The starting design was an antibody Fv modelled against a DUF4325 domain-containing protein from Acinetobacter. Structures and outcomes were computed rather than measured, with every verdict on binding drawn from a predicted interface score.

The target sequence, possibly a single domain of the protein, was: MMEDYMLIDVAENFSDSPSGRYSSDGKYSGENFLNLWLLPNISKYKKIILDFSGVLGYGSSFLEEAFGGLVRKTNMSKDEFTSKIEIRSSNDPFLISEINQYVDEELKRNKC

The starting Fv was: VH: EVTLKESGPALVKPTQTLTLTCTFSGFSLPSDPFPGGWIRQPPGKALEWLANIKVLDDKHYNPSLKNRLTISKDTSKNQVVLTMTNMDPVDTATYYCARGYLRAFDVWGQGTMVTVSS VL: DIQMTQSPSSLSASVGDRVTITCLASEDINKYLAWYQQKPGKAPKLLIYAADKLQSGVPSRFSGSGSGTDYTLTISSLQPEDFATYYCQQKSSKSATFGGGTKVEIK

Backbone model:
């Protein structure tokens, strides 16, 4: 990893209202966010900082495919996820817990 | 290192359409999701933002000029293109392309001077 | 559309002086403000983003501060190479707006 962190302004860089699971649901879907912003950068930086402060609304399918999908595609541990992904939100106190719920649920599926 | 370079005509007649091209070097638009933008500066005057285009092709225009502006990109050529219709001598300016990052413009081209006169 | 009122429009200062330049936004821009330096015949150069974050390679004598509608660029000890015009720029939503600029002249 050559650089310390990448800061992503979700509203500016992607959408202020991301929604949908797959690319077929729309261009601001969880799959598109995962493929554009998470997967290309996860190995380049020690940490990806995601700022949701400008986001006006988001779908649960967006969050699950982006973050549950990250774990699903990389097979990373919870400790790796926590070290690599930092979520910032000034006006949604439940966002971080919802993302962690989807990550935890995906990790349970992989524990057979 | 990322560099940007503007290209287009130096002289345009009133009422003609201006087409400017910004070519990115040092990265590829398909693999670099940062938005492209255009800013102009009339001689001796302030900077004026014109347009942005995002990697997923969302386009935003200066509201006072939006009826005259079209921004597009060609990811196969690493290019962002600005078209401005019905040029007038007051549109004489240096036109810059720039890369948007974190709501700022972190890399700029050298600019190209466009003169509008008969 | 958000308007940026930048002041002063020009100033003269001596090497070593502390210089402050202000920008007032017509509405709350939530620290989505950048500062640029432009020397004659050159493209603008980003100095500060997100109101108070120093761009890589920019000397530490430059600093930004502010919140809401009121923002300030400070040069703690003016150097001869700081002769330039400075611009603020907001992008709180989809449109960007630049201030009118401040020309800094070295005595």
């Amino acid at each position: 990893m050559m650089e310390d962190y990448m800061l992503i302004d979700v509203a500016e860089n992607f959408s202020d209202s991301p929604s949908g699971r797959y690319s077929s649901d729309g261009k601001y879907s969880g799959e598109n966010f995962l493929n554009l912003w998470l997967l290309p950068n996860i190995s380049k930086y020690k940490k990806i900082i995601l700022d949701f402060s400008g986001v006006l609304g988001y779908g649960s399918s967006f969050l699950e495919e982006a973050f549950g999908g990250l774990v699903r595609k990389t097979n990373m541990s919870k400790d790796e996820f926590t070290s690599k992904i930092e979520i910032r939100s000034s006006n949604d106190p439940f966002l971080i817990s919802e993302i962690n719920q989807y990550v935890d649920e995906e990790l349970k599926r992989n524990k057979c | 290192e990322v560099t940007l370079k503007e290209s287009g005509p130096a002289l345009v007649k009133p009422t003609q359409t201006l087409t400017l091209t910004c070519t990115f070097s040092g990265f590829s638009l398909p693999s670099d999701p940062f938005p492209g933008g255009w800013i102009r500066q009339p001689p001796g005057k302030a900077l004026e933002w014109l347009a942005n285009i995002k990697v997923l092709d969302d386009k935003h225009y200066n509201p006072s000029l939006k009826n005259r502006l079209t921004i597009s990109k060609d990811t196969s050529k690493n290019q962002v293109v600005l078209t401005m219709t019905n040029m007038d001598p007051v549109d004489t300016a240096t036109y810059y392309c720039a890369r948007g990052y974190l709501r700022a413009f972190d890399v700029w081209g050298q600019g190209t001077m466009v003169t509008v006169s008969s | 559309d958000i308007q940026m009122t930048q002041s002063p429009s020009s100033l003269s200062a001596s090497v070593g002086d502390r210089v402050t330049i202000t920008c007032l936004a017509s509405e709350d821009i939530n620290k989505y403000l950048a500062w640029y330096q432009q020397k004659p015949g050159k493209a603008p150069k980003l100095l500060i983003y997100a109101a108070d974050k120093l761009q890589s390679g920019v000397p530490s004598r430059f600093s930004g501060s502010g919140s809401g509608t009121d923002y300030t660029l400070t040069i703690s000890s003016l150097q001869p190479e700081d002769f330039a015009t400075y611009y603020c720029q907001q992008k709180s939503s989809k449109s960007a707006t630049f201030g009118g600029g401040t020309k800094v002249e070295i005595k």

Residues are numbered sequentially along each chain, not by an antibody scheme. The prefixes H: and L: mark the binder's heavy and light chains, and target residues carry no prefix.

In CDR-H1, H:P33 and H:F34 lay against W37 on a target helix, and H:F34 also reached M6 on a strand. In CDR-H2, H:K54 hydrogen-bonded to the backbone of E12 and H:V55 rested on L36. H:L56 sat among K27, Y28 and L36, its backbone hydrogen-bonded to K27, while H:D58 formed a salt bridge with K27 and a hydrogen bond to Y28, both loop residues. In CDR-H3, H:Y101 hydrogen-bonded to the backbone of L7, H:L102 packed against L7, and H:R103 paired with D9 while lying along E12. From CDR-L3, L:K91 met E12 through both packing and a salt bridge.

The first candidate, Y to W at position H:101, was a poorer predicted binder than its parent, the starting design. Tryptophan is bulkier than tyrosine and lacks its hydroxyl, so the hydrogen bond to the L7 backbone may have been lost, although the model was too uncertain to show this.

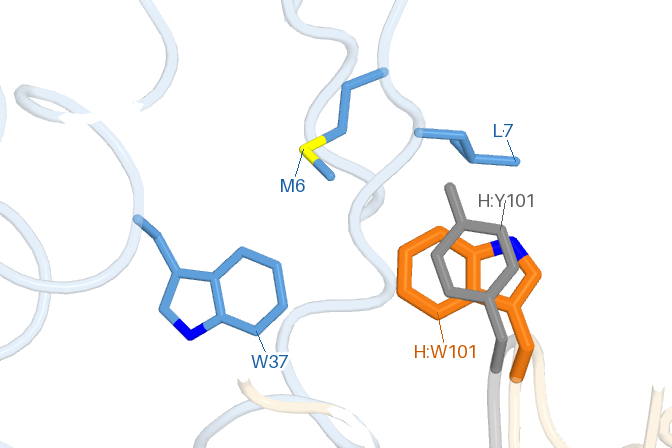
Y to W at position H:101 is shown with target M6, L7 and W37, with the old side chain in gray, the new one in orange and the target residues in blue. Here and below, any dashes link polar atoms that lie close in one sampled model; the description keeps to bonds found in a majority of the models.

With D to V at position H:32, predicted affinity fell sharply. The aspartate had made no stable contact with the target, and the candidate could not be placed reliably, so the contacts offered no explanation.

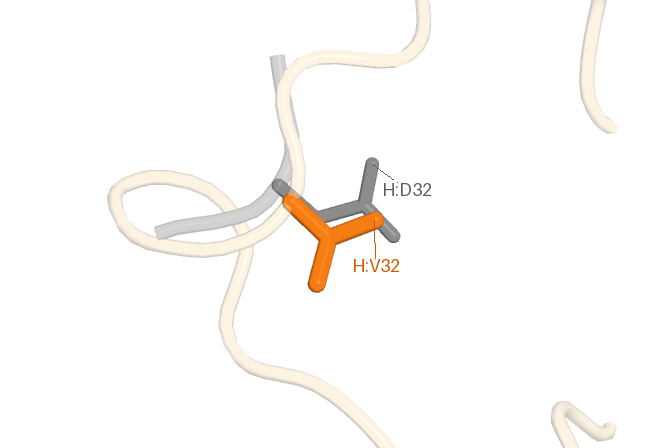
D to V at position H:32 is shown on the parent's pose, with no target residue near enough to draw.

Combining F to L at position H:34 with S to Y at position L:93 gave a candidate far inferior by the score. In the parent, H:F34 had lain against M6 and W37, while L:S93 only grazed E12. No dependable pose emerged. Losing an aromatic ring at one site or crowding the other could have been responsible.

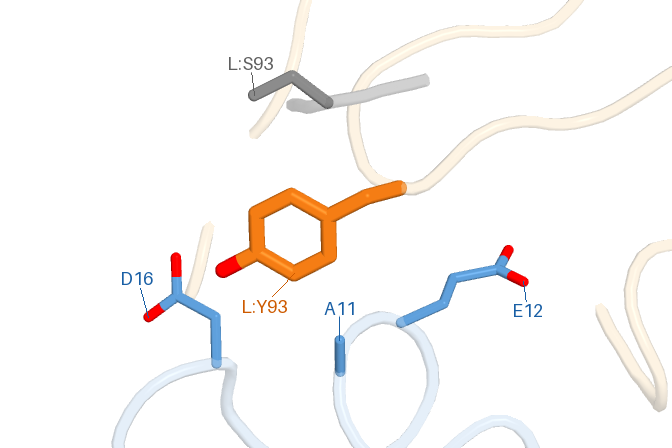
S to Y at position L:93 is shown with target A11, E12 and D16.

L to D at position H:56, together with D to V at position H:58, was predicted to destabilize the complex greatly. The new contacts could not be established, but the chemistry suggested a double mismatch: a charge replaced the leucine beside Y28 and L36, and valine could make neither the salt bridge to K27 nor the hydrogen bond to Y28. The starting design remained the parent.

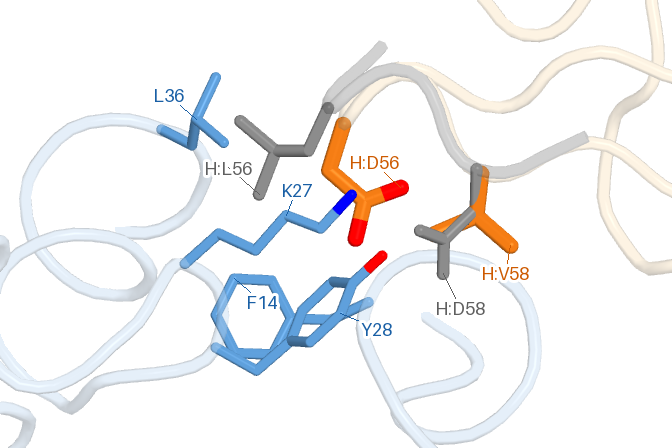
L to D at position H:56 and D to V at position H:58 are shown on the parent's pose with target F14, K27, Y28 and L36.

With P to I at position H:35, predicted affinity rose. The proline had no consistent partner on the target, whereas isoleucine packed against the helical residue E12, presumably using the nonpolar stem of the glutamate. Nearby, H:P33 gained contact with M6, and H:F34 left both M6 and W37. The benefit may therefore have come from the new packing, from freeing the loop of a proline's constraint, or from both. This candidate became the parent.

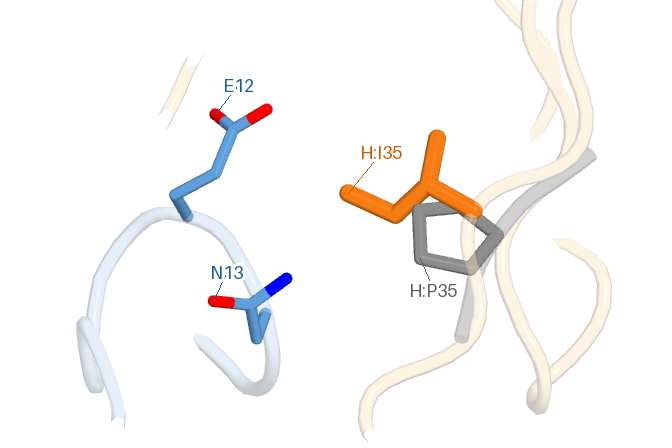
P to I at position H:35 is shown with target E12 and N13.

On that background, D to V at position H:32 with P to L at position H:33 produced a far better predicted binder. Valine packed against W37, which the aspartate had only brushed, and leucine kept the proline's contact with M6 while exchanging W37 for N13. The pose shifted: H:P30 reached M6 and Y45, H:L56 traded its packing against K27 and L36 for W37, and H:Y101 lost its hydrogen bond to L7.

Aliphatic side chains plausibly suited the nonpolar surface of M6 and W37. Yet the same valine had been strongly unfavorable alone in the starting design, so its effect apparently depended on H:L33, H:I35 or both. The two mutations were carried forward in the new parent.

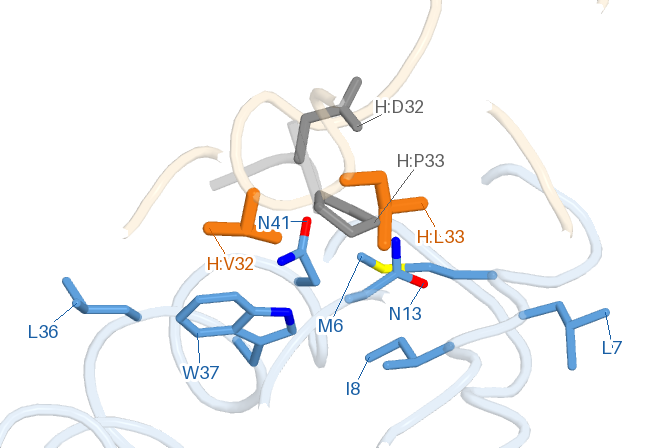
D to V at position H:32 and P to L at position H:33 are shown with target residues including M6, N13 and W37.

A candidate bearing L to I at position H:56 and R to K at position H:103 was markedly inferior by the score. In the parent, H:L56 fitted among F14, Y28 and W37, and H:R103 engaged D9 and E12. The candidate's own placement was uncertain. Although both mutations preserved chemical class, the result suggested that leucine's shape, arginine's broad guanidinium group or both were important.

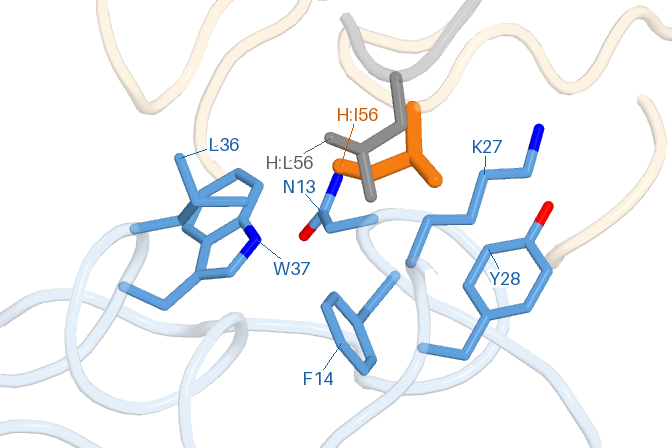
L to I at position H:56 is shown with target residues including F14, K27, Y28 and W37.

When D to W at position H:58 was paired with K to R at position L:91, predicted affinity fell steeply. The original residues had formed salt bridges with K27 and E12, respectively, and no trustworthy model showed what replaced them. Tryptophan removed the charge that complemented K27, a likely cost, although the larger head of arginine may also have fitted poorly beside E12.

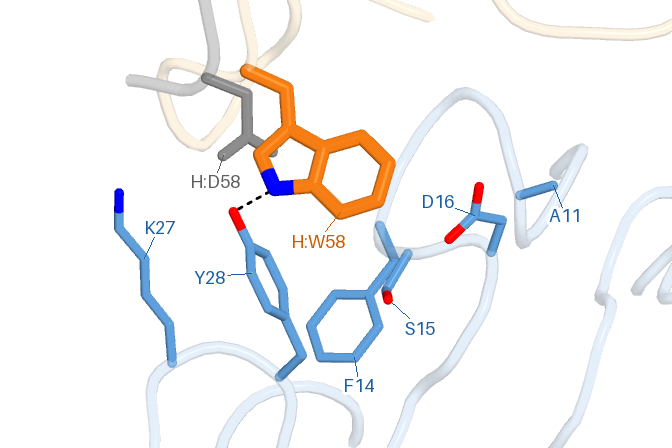
D to W at position H:58 is shown with target residues including D16, K27 and Y28.

V to E at position H:32 and L to D at position H:33 together made a much poorer predicted binder. Glutamate formed a salt bridge with K44 in place of valine's packing against W37, while aspartate gave up leucine's contacts with M6 and N13 and merely skimmed W37. As the pose moved, H:P30 left M6 and Y45 for L36, H:L56 exchanged W37 for packing against K27, and H:K54 gained a hydrogen bond to the F14 backbone. The new polar contacts apparently could not repay the lost hydrophobic packing.

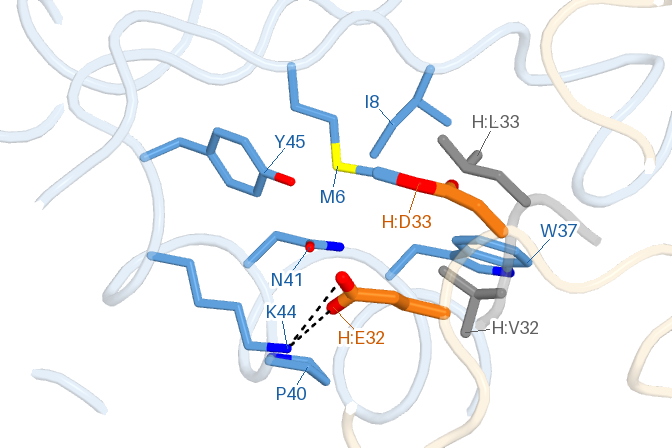
V to E at position H:32 and L to D at position H:33 are shown with target residues including M6, W37 and K44.

L to N at position H:102, combined with R to F at position H:103, was predicted to destabilize the complex severely. The resulting geometry was unresolved. A polar asparagine would be expected to suit L7 less well than leucine had, and phenylalanine could not form the salt bridge to D9, but the two effects were not separated.

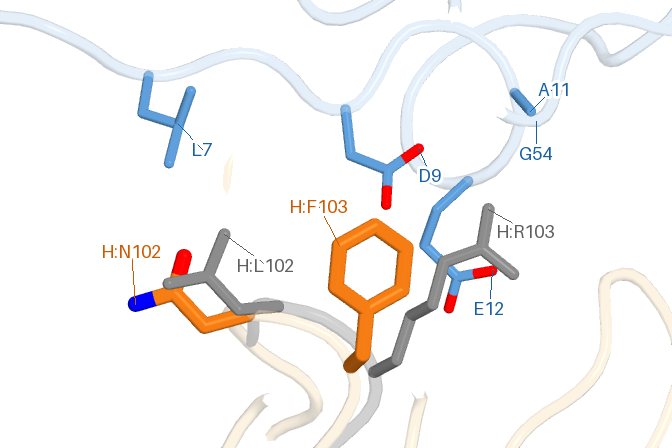
L to N at position H:102 and R to F at position H:103 are shown on the parent's pose with target residues including L7, D9 and E12.

The candidate with P to S at position H:30 and K to N at position H:54 was superior by the score. Serine relinquished the proline's contacts with M6 and Y45, while asparagine kept the hydrogen bond that lysine had made to the E12 backbone. H:L33 moved from N13 to the strand residue I8, and L:K91 lost its packing against E12 but retained the salt bridge. A more hydrophobic partner for H:L33 may have helped, though the contacts did not clearly account for the gain, and neither mutation was tested alone. Both passed into the new parent.

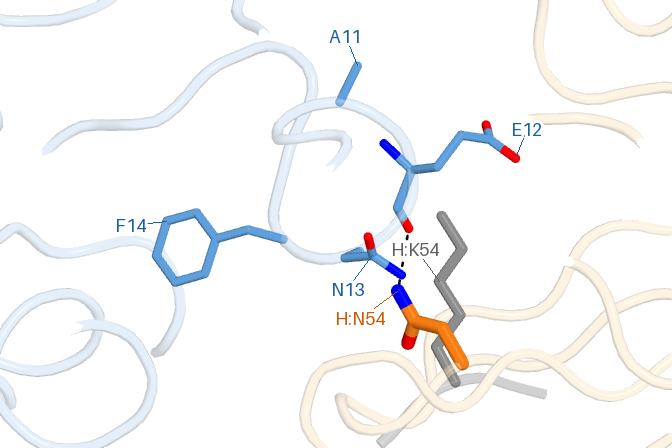
K to N at position H:54 is shown with target A11, E12, N13 and F14.

G to S at position H:100 left predicted affinity essentially unchanged. Neither residue made a persistent contact with the target, consistent with a small side chain being tolerated there. The parent kept its glycine.

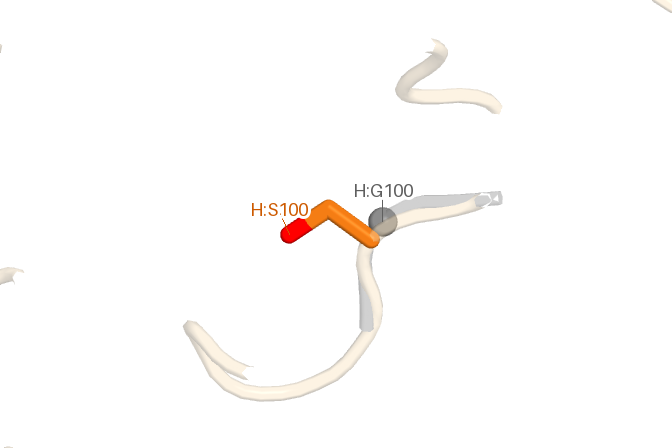
G to S at position H:100 is shown, with no target residue close enough to include.

D to I at position H:58 with R to L at position H:103 yielded a far poorer predicted binder. H:D58 had engaged K27 and Y28, and H:R103 had engaged D9 and E12. The candidate could not be positioned with confidence, but neither aliphatic replacement could form a salt bridge, suggesting that nonpolar bulk was no substitute for complementary charge at one or both sites.

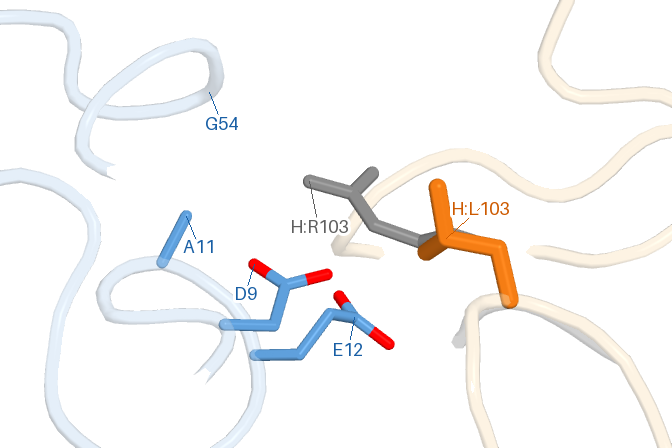
R to L at position H:103 is shown on the parent's pose with target D9, A11, E12 and G54.

After R to N at position H:103 and K to H at position L:91, predicted affinity fell a long way. Asparagine hydrogen-bonded to E12 and N13 instead of pairing with D9, and histidine kept no steady hold on E12. In the shifted pose, H:L33 gained W37, and H:V55 and H:L56 gained L36. However, H:I35 and H:N54 lost their contacts with E12, and H:D58 no longer packed against Y28. Neutral hydrogen bonds and the added packing seemed insufficient to offset these losses, which included both salt bridges.

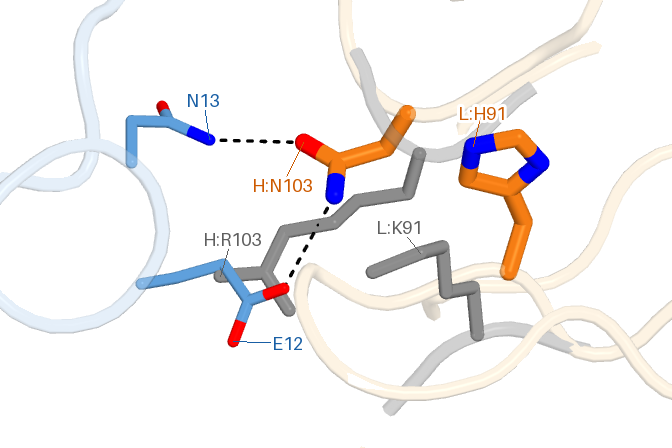
R to N at position H:103 and K to H at position L:91 are shown with target E12 and N13, with the parent laid onto the new pose.

L to G at position H:102 together with R to L at position H:103 was far inferior by the score. Glycine lost the packing against L7 and made only glancing contact with E12. The new leucine still lay against E12 and hydrogen-bonded to it through its backbone, but the salt bridge to D9 was gone. Contact with E12 thus appeared unable to compensate for releasing the strand that carries L7 and D9.

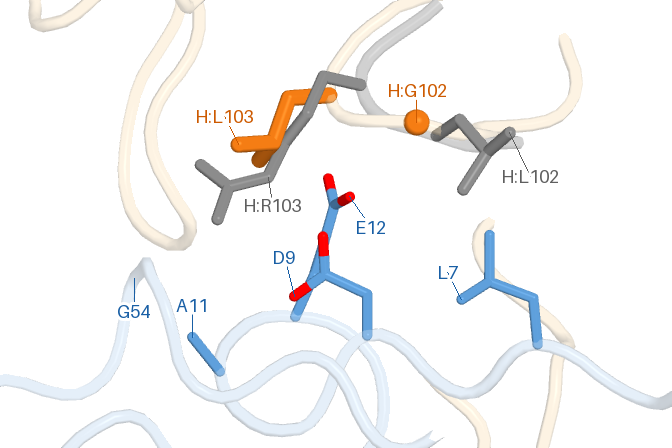
L to G at position H:102 and R to L at position H:103 are shown with target residues including L7, D9 and E12.

The best design overall carried P to S at position H:30, D to V at position H:32, P to L at position H:33, P to I at position H:35 and K to N at position H:54. It was a far better predicted binder than the starting design, and its interface was modelled with confidence.

Its sequence was: VH: EVTLKESGPALVKPTQTLTLTCTFSGFSLSSVLFIGGWIRQPPGKALEWLANINVLDDKHYNPSLKNRLTISKDTSKNQVVLTMTNMDPVDTATYYCARGYLRAFDVWGQGTMVTVSS VL: DIQMTQSPSSLSASVGDRVTITCLASEDINKYLAWYQQKPGKAPKLLIYAADKLQSGVPSRFSGSGSGTDYTLTISSLQPEDFATYYCQQKSSKSATFGGGTKVEIK

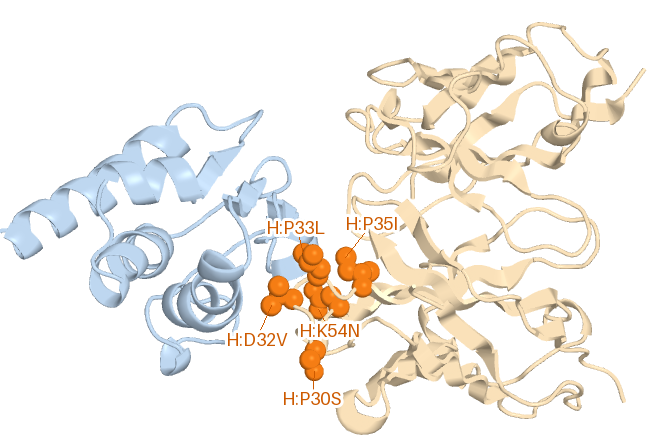
The whole final complex is shown with the target in pale blue, the binder in pale orange and the side chains that differ from the start as orange spheres.

Taken together, the predictions favored a binder that combined hydrophobic packing with matched charges. The packing came from aliphatic side chains: H:V32 and H:V55 on W37, H:L33 on M6 and I8, H:I35 on E12, H:L56 among F14, Y28 and W37, and H:L102 on L7. The charges were an acid at H:58 for K27, an arginine at H:103 for D9 and a lysine at L:91 for E12. L:K94 also paired with D16 in the final model, although that position was never varied, and a neutral asparagine at H:54 sufficed for the hydrogen bond to the E12 backbone.

The predictions disfavored acidic residues at H:32 and H:33 together, tryptophan at H:101, and valine at H:32 without the accompanying CDR-H1 mutations. They also disfavored every candidate that replaced H:L56, H:D58, H:L102, H:R103 or L:K91, even conservatively. Because those replacements were all made in pairs, they supported preserving this set of residues without establishing how much each contributed.